The target is lysozyme.

Target sequence: MSNIKYIIVHCSYTPDNMDIGVETIDRWHREKGWMGCGYHAVIKRDGTVELGRPLDKNGAHVKGMNSSSKGICLIGGMNRSKDGPALNFTDEQYESLRDLIDQWKDWHFPTAKVKGHTDFDKGKTCPNFDAELWYNEDKLEKTF

Starting minibinder: DKFEKAKELIKRFKETDDFEEKIKILKENKKTVKEILEEIEENPDKEEAKKVEEKLEKLQAKFAEVTIKFFSSKEWLKYMKNQ

Here is the predicted structure of the unmutated complex.
Amino acid sequence: MSNIKYIIVHCSYTPDNMDIGVETIDRWHREKGWMGCGYHAVIKRDGTVELGRPLDKNGAHVKGMNSSSKGICLIGGMNRSKDGPALNFTDEQYESLRDLIDQWKDWHFPTAKVKGHTDFDKGKTCPNFDAELWYNEDKLEKTF
Amino acid sequence: DKFEKAKELIKRFKETDDFEEKIKILKENKKTVKEILEEIEENPDKEEAKKVEEKLEKLQAKFAEVTIKFFSSKEWLKYMKNQ
Repeated sequence: MSNIKYIIVHCSYTPDNMDIGVETIDRWHREKGWMGCGYHAVIKRDGTVELGRPLDKNGAHVKGMNSSSKGICLIGGMNRSKDGPALNFTDEQYESLRDLIDQWKDWHFPTAKVKGHTDFDKGKTCPNFDAELWYNEDKLEKTF
Repeated sequence: DKFEKAKELIKRFKETDDFEEKIKILKENKKTVKEILEEIEENPDKEEAKKVEEKLEKLQAKFAEVTIKFFSSKEWLKYMKNQ
């Protein structure tokens, strides 16, 4: 297994009234020709954590980083008008995200650093907040 | 030393089929790694700290290789649900 350097947080870029999960993401990714969900976990609007790609397999979530990272996707991130980003994740999603990252660092990848997709792709605001700052300092700052 | 303890935990994990012993090993590794990370953070020689961190990363990648399927098992998921 490759050395895991990062836990990378993403969003689905969907409006807050779109209740989807790993099954939908898996279908969308298969339609793109992928082997299924490119993320290792998906966190639904109610905070439910659904497992995607097995942790012992590379994800398909950040070009050039898939072999050295694990991916978590929050459902949300598009405004209701569907014309731009929003920071619209639920309290339950943030709680589940922190719990999952803590679990992964405690048990699997203790040296992994928490990052957002935007930290590796200048063209994106995903996941619409500074994930590193949020995880390390409990400060929520928009990336858009 | 803490690195030799971590190497021994990898060996012990591979050698046991007992769920409770696996949990004990995982808890020992968690504690050992936390102590090493604290020593890295407190080290005023940042070049040395970076080298120690890289050594820890490689060792924990080997630990992850041995443990990752256990972390996908129904027994583990049930254990974590009850914590």

Nothing was measured at the bench, so every structure and every effect on binding here is a model's prediction.

## L26Y, L56V and M80F

The first mutant combined L26Y, L56V and M80F, and was predicted to bind far more weakly than the starting design. In helices 2 and 3, Leu26 had rested on the target's Trp107 and Leu56 on its Thr111, while Met80 in helix 4 had grazed target Gln103 and Trp107. The mutant had no reliable pose. Two new rings may have crowded Trp107, but no single substitution could be blamed.

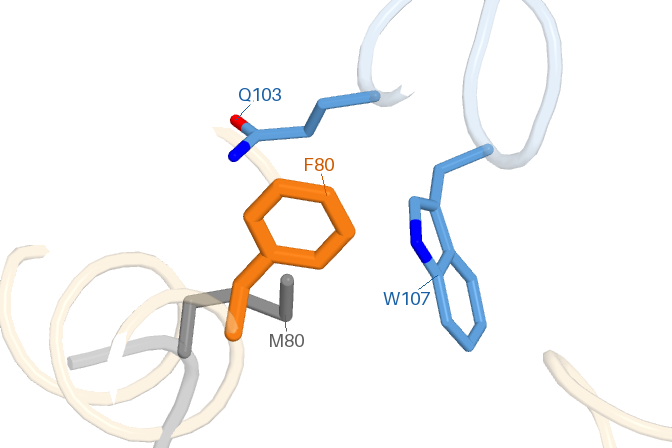
M80F laid onto the earlier pose near target Gln103 and Trp107, with the old side chain gray, the new one orange and the target's residues blue. Dashes in these pictures mark polar contacts in a single prediction; only those that persist from model to model count as bonds in the text.

## A61Y

On its own, A61Y was computed to be unfavorable. Ala61, in helix 3, had sat against the target's Asn3, and with tyrosine there the binder could not be placed confidently. The ring probably needed more room than the site offered.

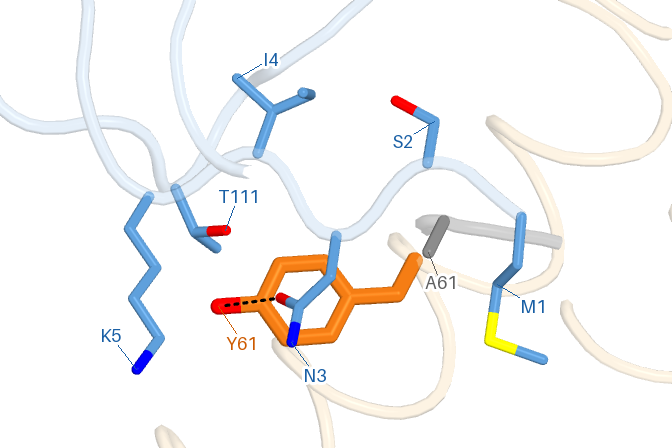
A61Y beside target Met1 through Lys5 and Thr111.

## E53Q, E57Q and Q60H

Three helix 3 substitutions, E53Q, E57Q and Q60H, were together predicted to be harmful. Glu53 and Glu57 had formed salt bridges with the target's Lys113 and Lys5, respectively, and Gln60 had leaned on its Pro110. No dependable pose remained. Neutralizing both glutamates was a plausible cause, though the histidine may have contributed.

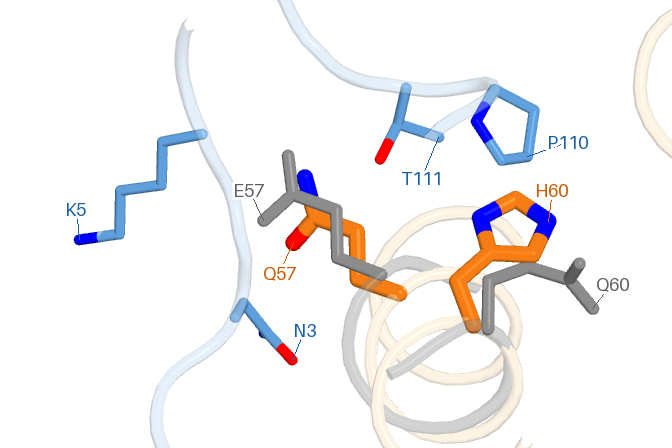
E57Q and Q60H with target Asn3, Lys5, Pro110 and Thr111.

## K30E and A61E

The mutant carrying K30E and A61E was predicted to bind much more weakly. Lys30, in helix 2, had lain against the target's Asp106 and Trp107, forming a salt bridge with the aspartate. Its position on the target became uncertain after the change. Glu30 would be expected to repel Asp106, and Glu61 may also have crowded target Asn3.

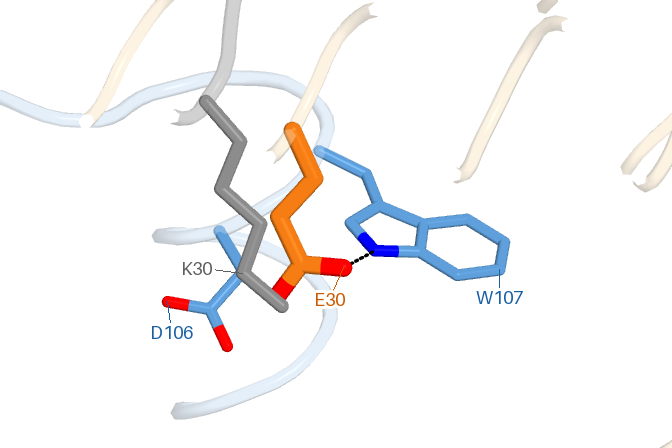
K30E next to target Asp106 and Trp107.

## A64S

A64S, in helix 3, was predicted to be helpful, and this mutant became the template. Ala64 had only brushed the target's His108, and Ser64 just as lightly touched its Phe109. Serine adds a hydroxyl with little bulk, but these faint contacts did not explain the gain.

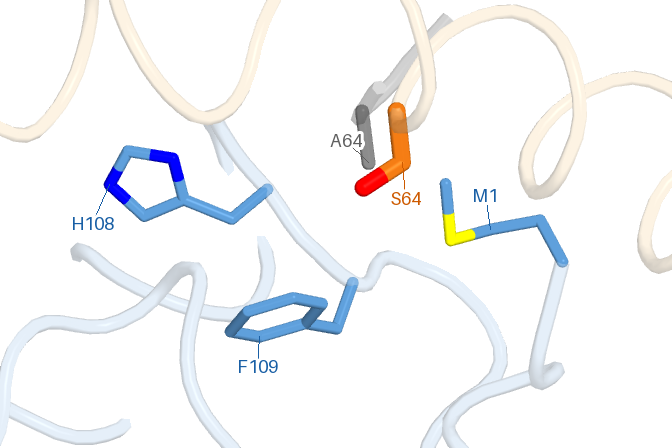
A64S near target Met1, His108 and Phe109.

## Q60A, F71L and K78E

Adding Q60A, F71L and K78E was computed to be favorable, and all three were carried forward. Ala60 kept glutamine's contact with the target's Pro110, and Leu71, in helix 3, kept phenylalanine's contacts with its Trp107 and His108. Position 78, in helix 4, had no lasting target contact before or after. Smaller side chains apparently sufficed at 60 and 71, although the credit belonged to the trio.

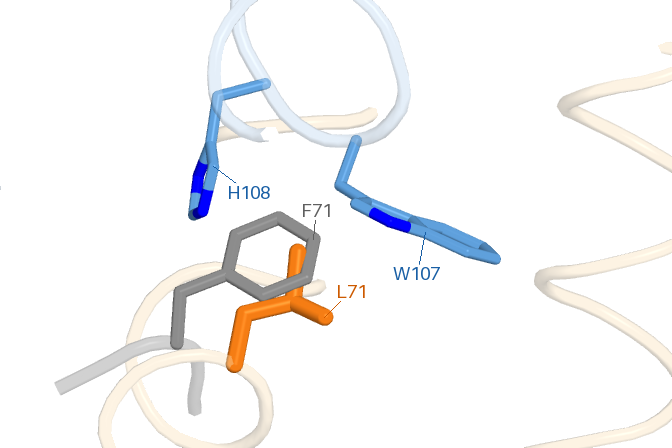
F71L against target Trp107 and His108.

## K62E

With K62E, the binder was predicted to bind more tightly, making this the new template. Neither lysine nor glutamate at this helix 3 position held a steady contact with the target, but the binder's Glu53 gained packing against target Thr111. The benefit may have been indirect, perhaps through overall charge or a small shift of the helix.

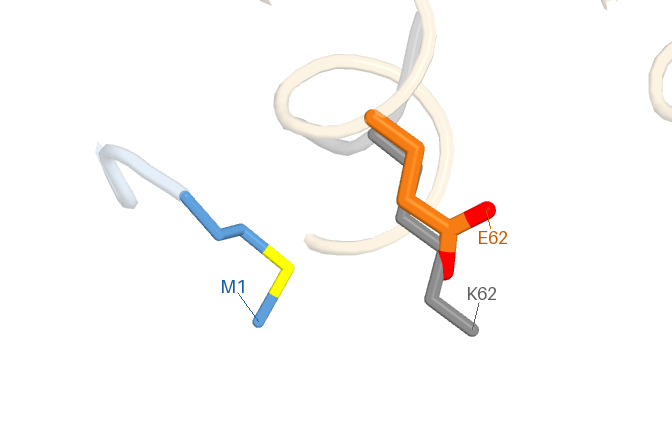
K62E with target Met1.

## W76F

The single substitution W76F was predicted to be very harmful. Trp76, in helix 4, had packed against the target's Trp107, and Phe76 still did. The contact alone therefore did not account for the loss; tryptophan's broader double ring may have covered its partner better.

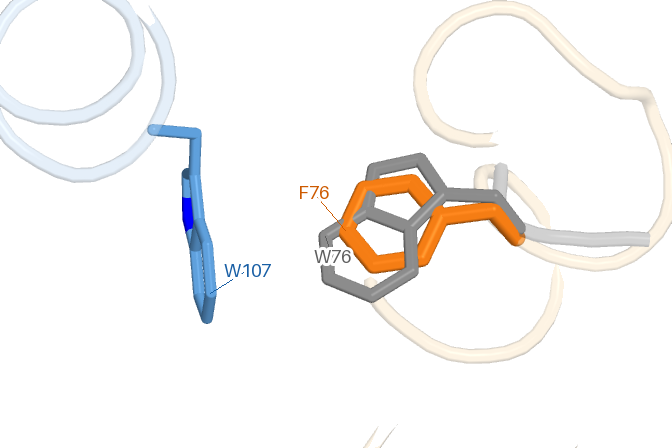
W76F beside target Trp107.

## E57R

Reversing a charge with E57R was computed to be unfavorable. Glu57 had touched the target's Asn3 and Thr111 while forming a salt bridge with its Lys5. Arg57 touched all three, but the bridge was gone. Placing one positive charge beside another likely outweighed any added packing.

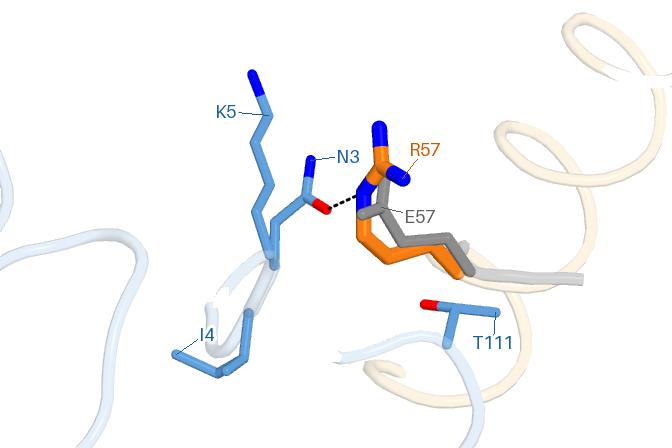
E57R among target Asn3, Ile4, Lys5 and Thr111.

## L56R

The L56R mutant was predicted to bind far more weakly. Leu56 had offered a nonpolar surface to the target's Thr111, and arginine left the complex without a credible pose. A long, charged side chain probably fitted poorly where leucine had been tucked in.

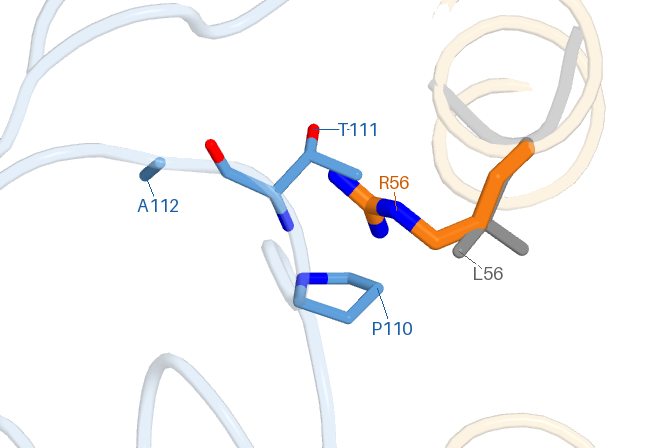
L56R laid onto the earlier pose near target Pro110, Thr111 and Ala112.

## L37Q

In helix 2, L37Q was computed to be strongly unfavorable. Leu37 had only skimmed the target's Pro110 and Thr111, whereas Gln37 hydrogen-bonded to the Pro110 backbone, and binder Lys34 gained a salt bridge with target Asp106. However, the binder's Glu53 lost its packing on target Thr111, and its Glu57 lost the bridge to target Lys5. Leucine may have been helping to hold helix 3 in place.

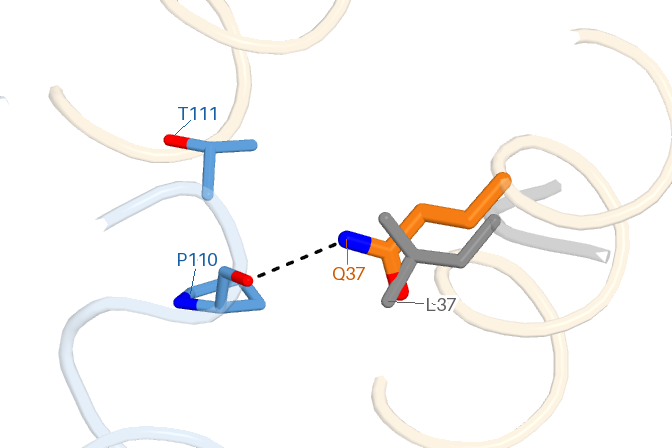
L37Q near target Pro110 and Thr111.

## K27D and E57Q

Pairing K27D with E57Q was predicted to be highly harmful. Position 27, in helix 2, made only glancing contact with the target's Trp107 either way. Gln57 stayed against target Asn3 and Thr111, but traded the Lys5 salt bridge for a hydrogen bond to the backbone of target Ile4. That trade may have been costly, though Asp27 could have shared the blame.

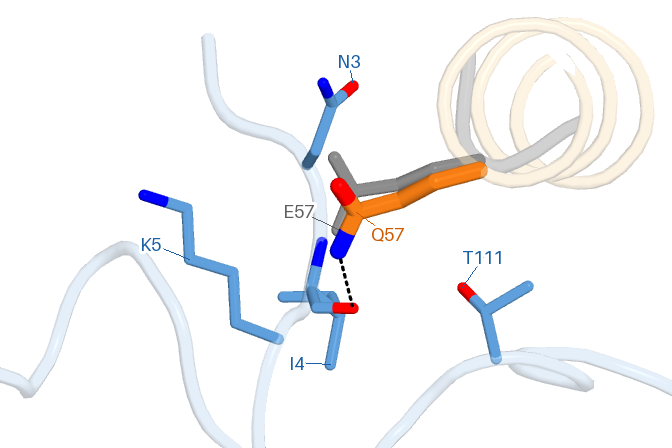
E57Q with target Asn3, Ile4, Lys5 and Thr111.

## A61E and W76Y

Much weaker binding was predicted for A61E with W76Y. In the template, Ala61 lay lightly against the target's Met1, Ser2 and Asn3, and Trp76 met its Trp107. The mutant yielded no trustworthy pose. Either substitution could have been responsible, since enlarging 61 and shrinking 76 had each fared badly alone.

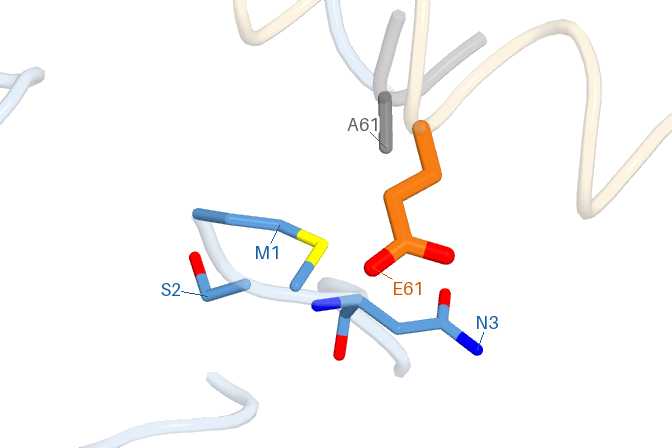
A61E beside target Met1, Ser2 and Asn3.

## L71H

L71H was predicted to be harmful. Like leucine, His71 packed against the target's Trp107 and His108, and it added a hydrogen bond to His108. Binder Ser64 also gained a hydrogen bond to that histidine and contact with target Met1, while binder Leu56 reached target Pro110. These additions did not explain the result; partly burying a polar ring may have cost more than they returned.

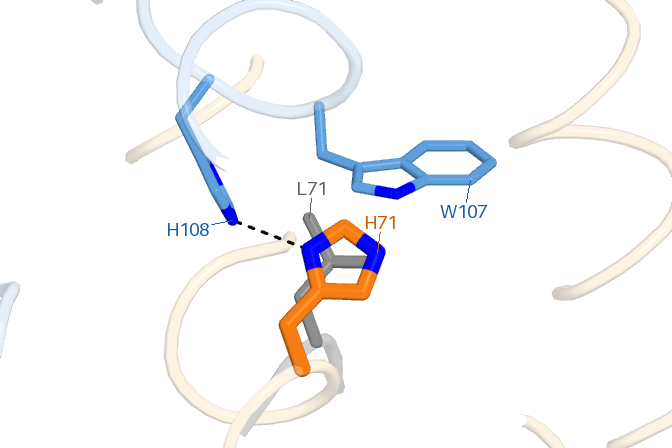
L71H against target Trp107 and His108.

## E57S and A61N

Together, E57S and A61N were computed to be unfavorable. Ser57 hydrogen-bonded to the target's Asn3 and Thr111, and Asn61 replaced alanine's light touch with packing and a hydrogen bond to Asn3. The salt bridge to target Lys5 disappeared, however. Neutral bonds may have been a poor replacement, or asparagine too large at 61.

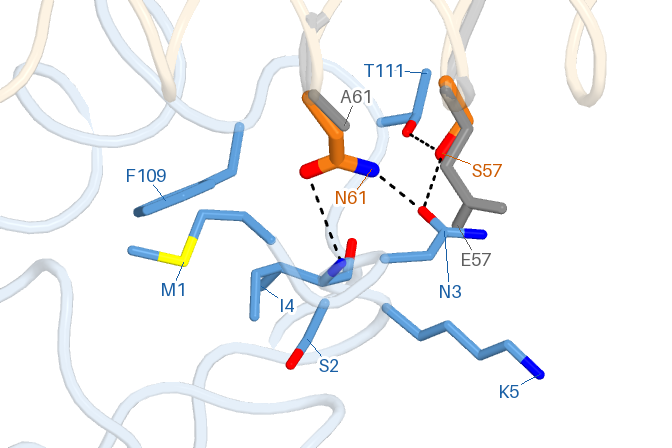
E57S and A61N near target Met1 through Lys5, Phe109 and Thr111.

## L26A and M80L

The mutant with L26A and M80L was predicted to bind more tightly and became the template. Ala26 still met the target's Trp107, and Leu80 packed against both Gln103 and Trp107 of the target, where methionine had scarcely reached the tryptophan. The binder's Lys27, Ile68 and Lys69 gained contacts with target Trp107, Phe109 and Asp56, respectively, while its Leu71 lost packing on Trp107 and His108. The pair seemed to reseat the binder around Trp107, but their effects could not be separated.

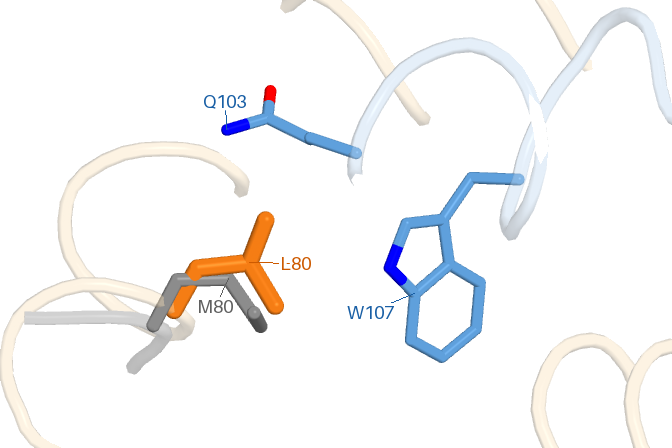
M80L with target Gln103 and Trp107.

## S72N and L80F

Combining S72N and L80F was predicted to be harmful. Asn72, in helix 3, kept serine's contact with the target's Leu55, but Phe80 only grazed target Gln103 and Trp107, where leucine had packed. Binder Leu71 regained packing on target His108 while losing a backbone hydrogen bond to it. The rigid ring may have fitted less well, though S72N could also have mattered.

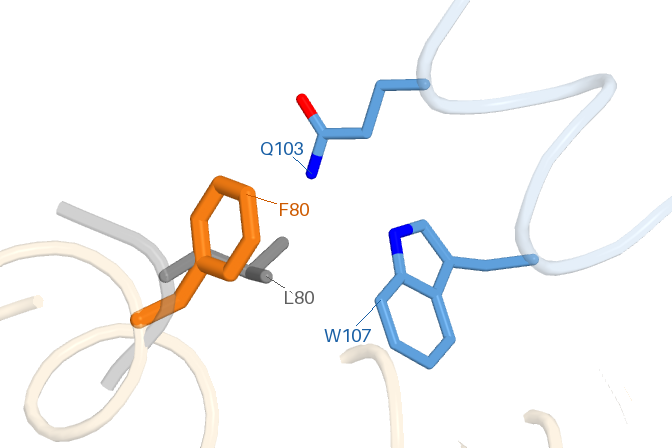
L80F near target Gln103 and Trp107.

## What the predictions favor

The best design was the template carrying L26A, Q60A, K62E, A64S, F71L, K78E and M80L. It had a confidently modelled interface and was predicted to bind far more tightly than the starting design.

Final sequence: DKFEKAKELIKRFKETDDFEEKIKIAKENKKTVKEILEEIEENPDKEEAKKVEEKLEKLAAEFSEVTIKFLSSKEWLEYLKNQ

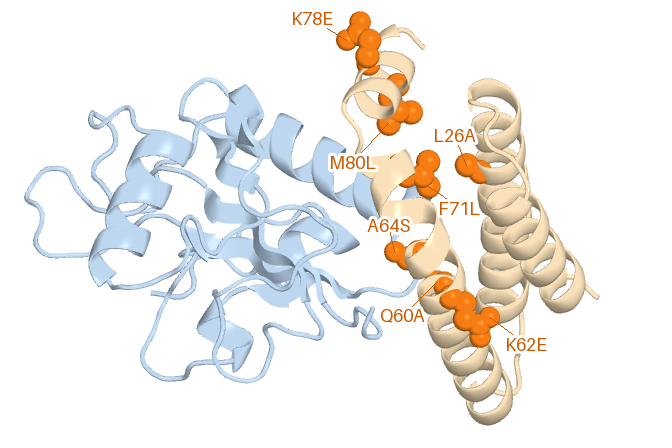
The whole final complex, with the target pale blue, the binder pale orange and side chains that differ from the start as orange spheres.

The predictions favor surrounding the target's Trp107 with tryptophan at binder position 76, compact nonpolar residues such as Ala26 and Leu80, and the long side chains of Lys27 and Lys30. Near target Pro110 and Thr111, they favor nonpolar surface from Val33, Leu37, Leu56 and Ala60. Ile68 covered the target's Met1, Leu55, Asp56 and Phe109, though it was never varied. Small residues suit positions 61 and 64, leucine suits 71 better than histidine, and glutamate is preferred to lysine at 62.

They also favor keeping three salt bridges: binder Lys30 to target Asp106, Glu53 to Lys113, and Glu57 to Lys5, the last being the best supported. The changes to avoid are removing those charges, enlarging 61, shrinking 76, and putting polar or charged side chains at 37, 56 or 71. Aromatic rings at 26 and 80 also look risky, though they were only tried alongside other substitutions. A new hydrogen bond was no guarantee of a predicted gain, particularly when it came at the price of a salt bridge.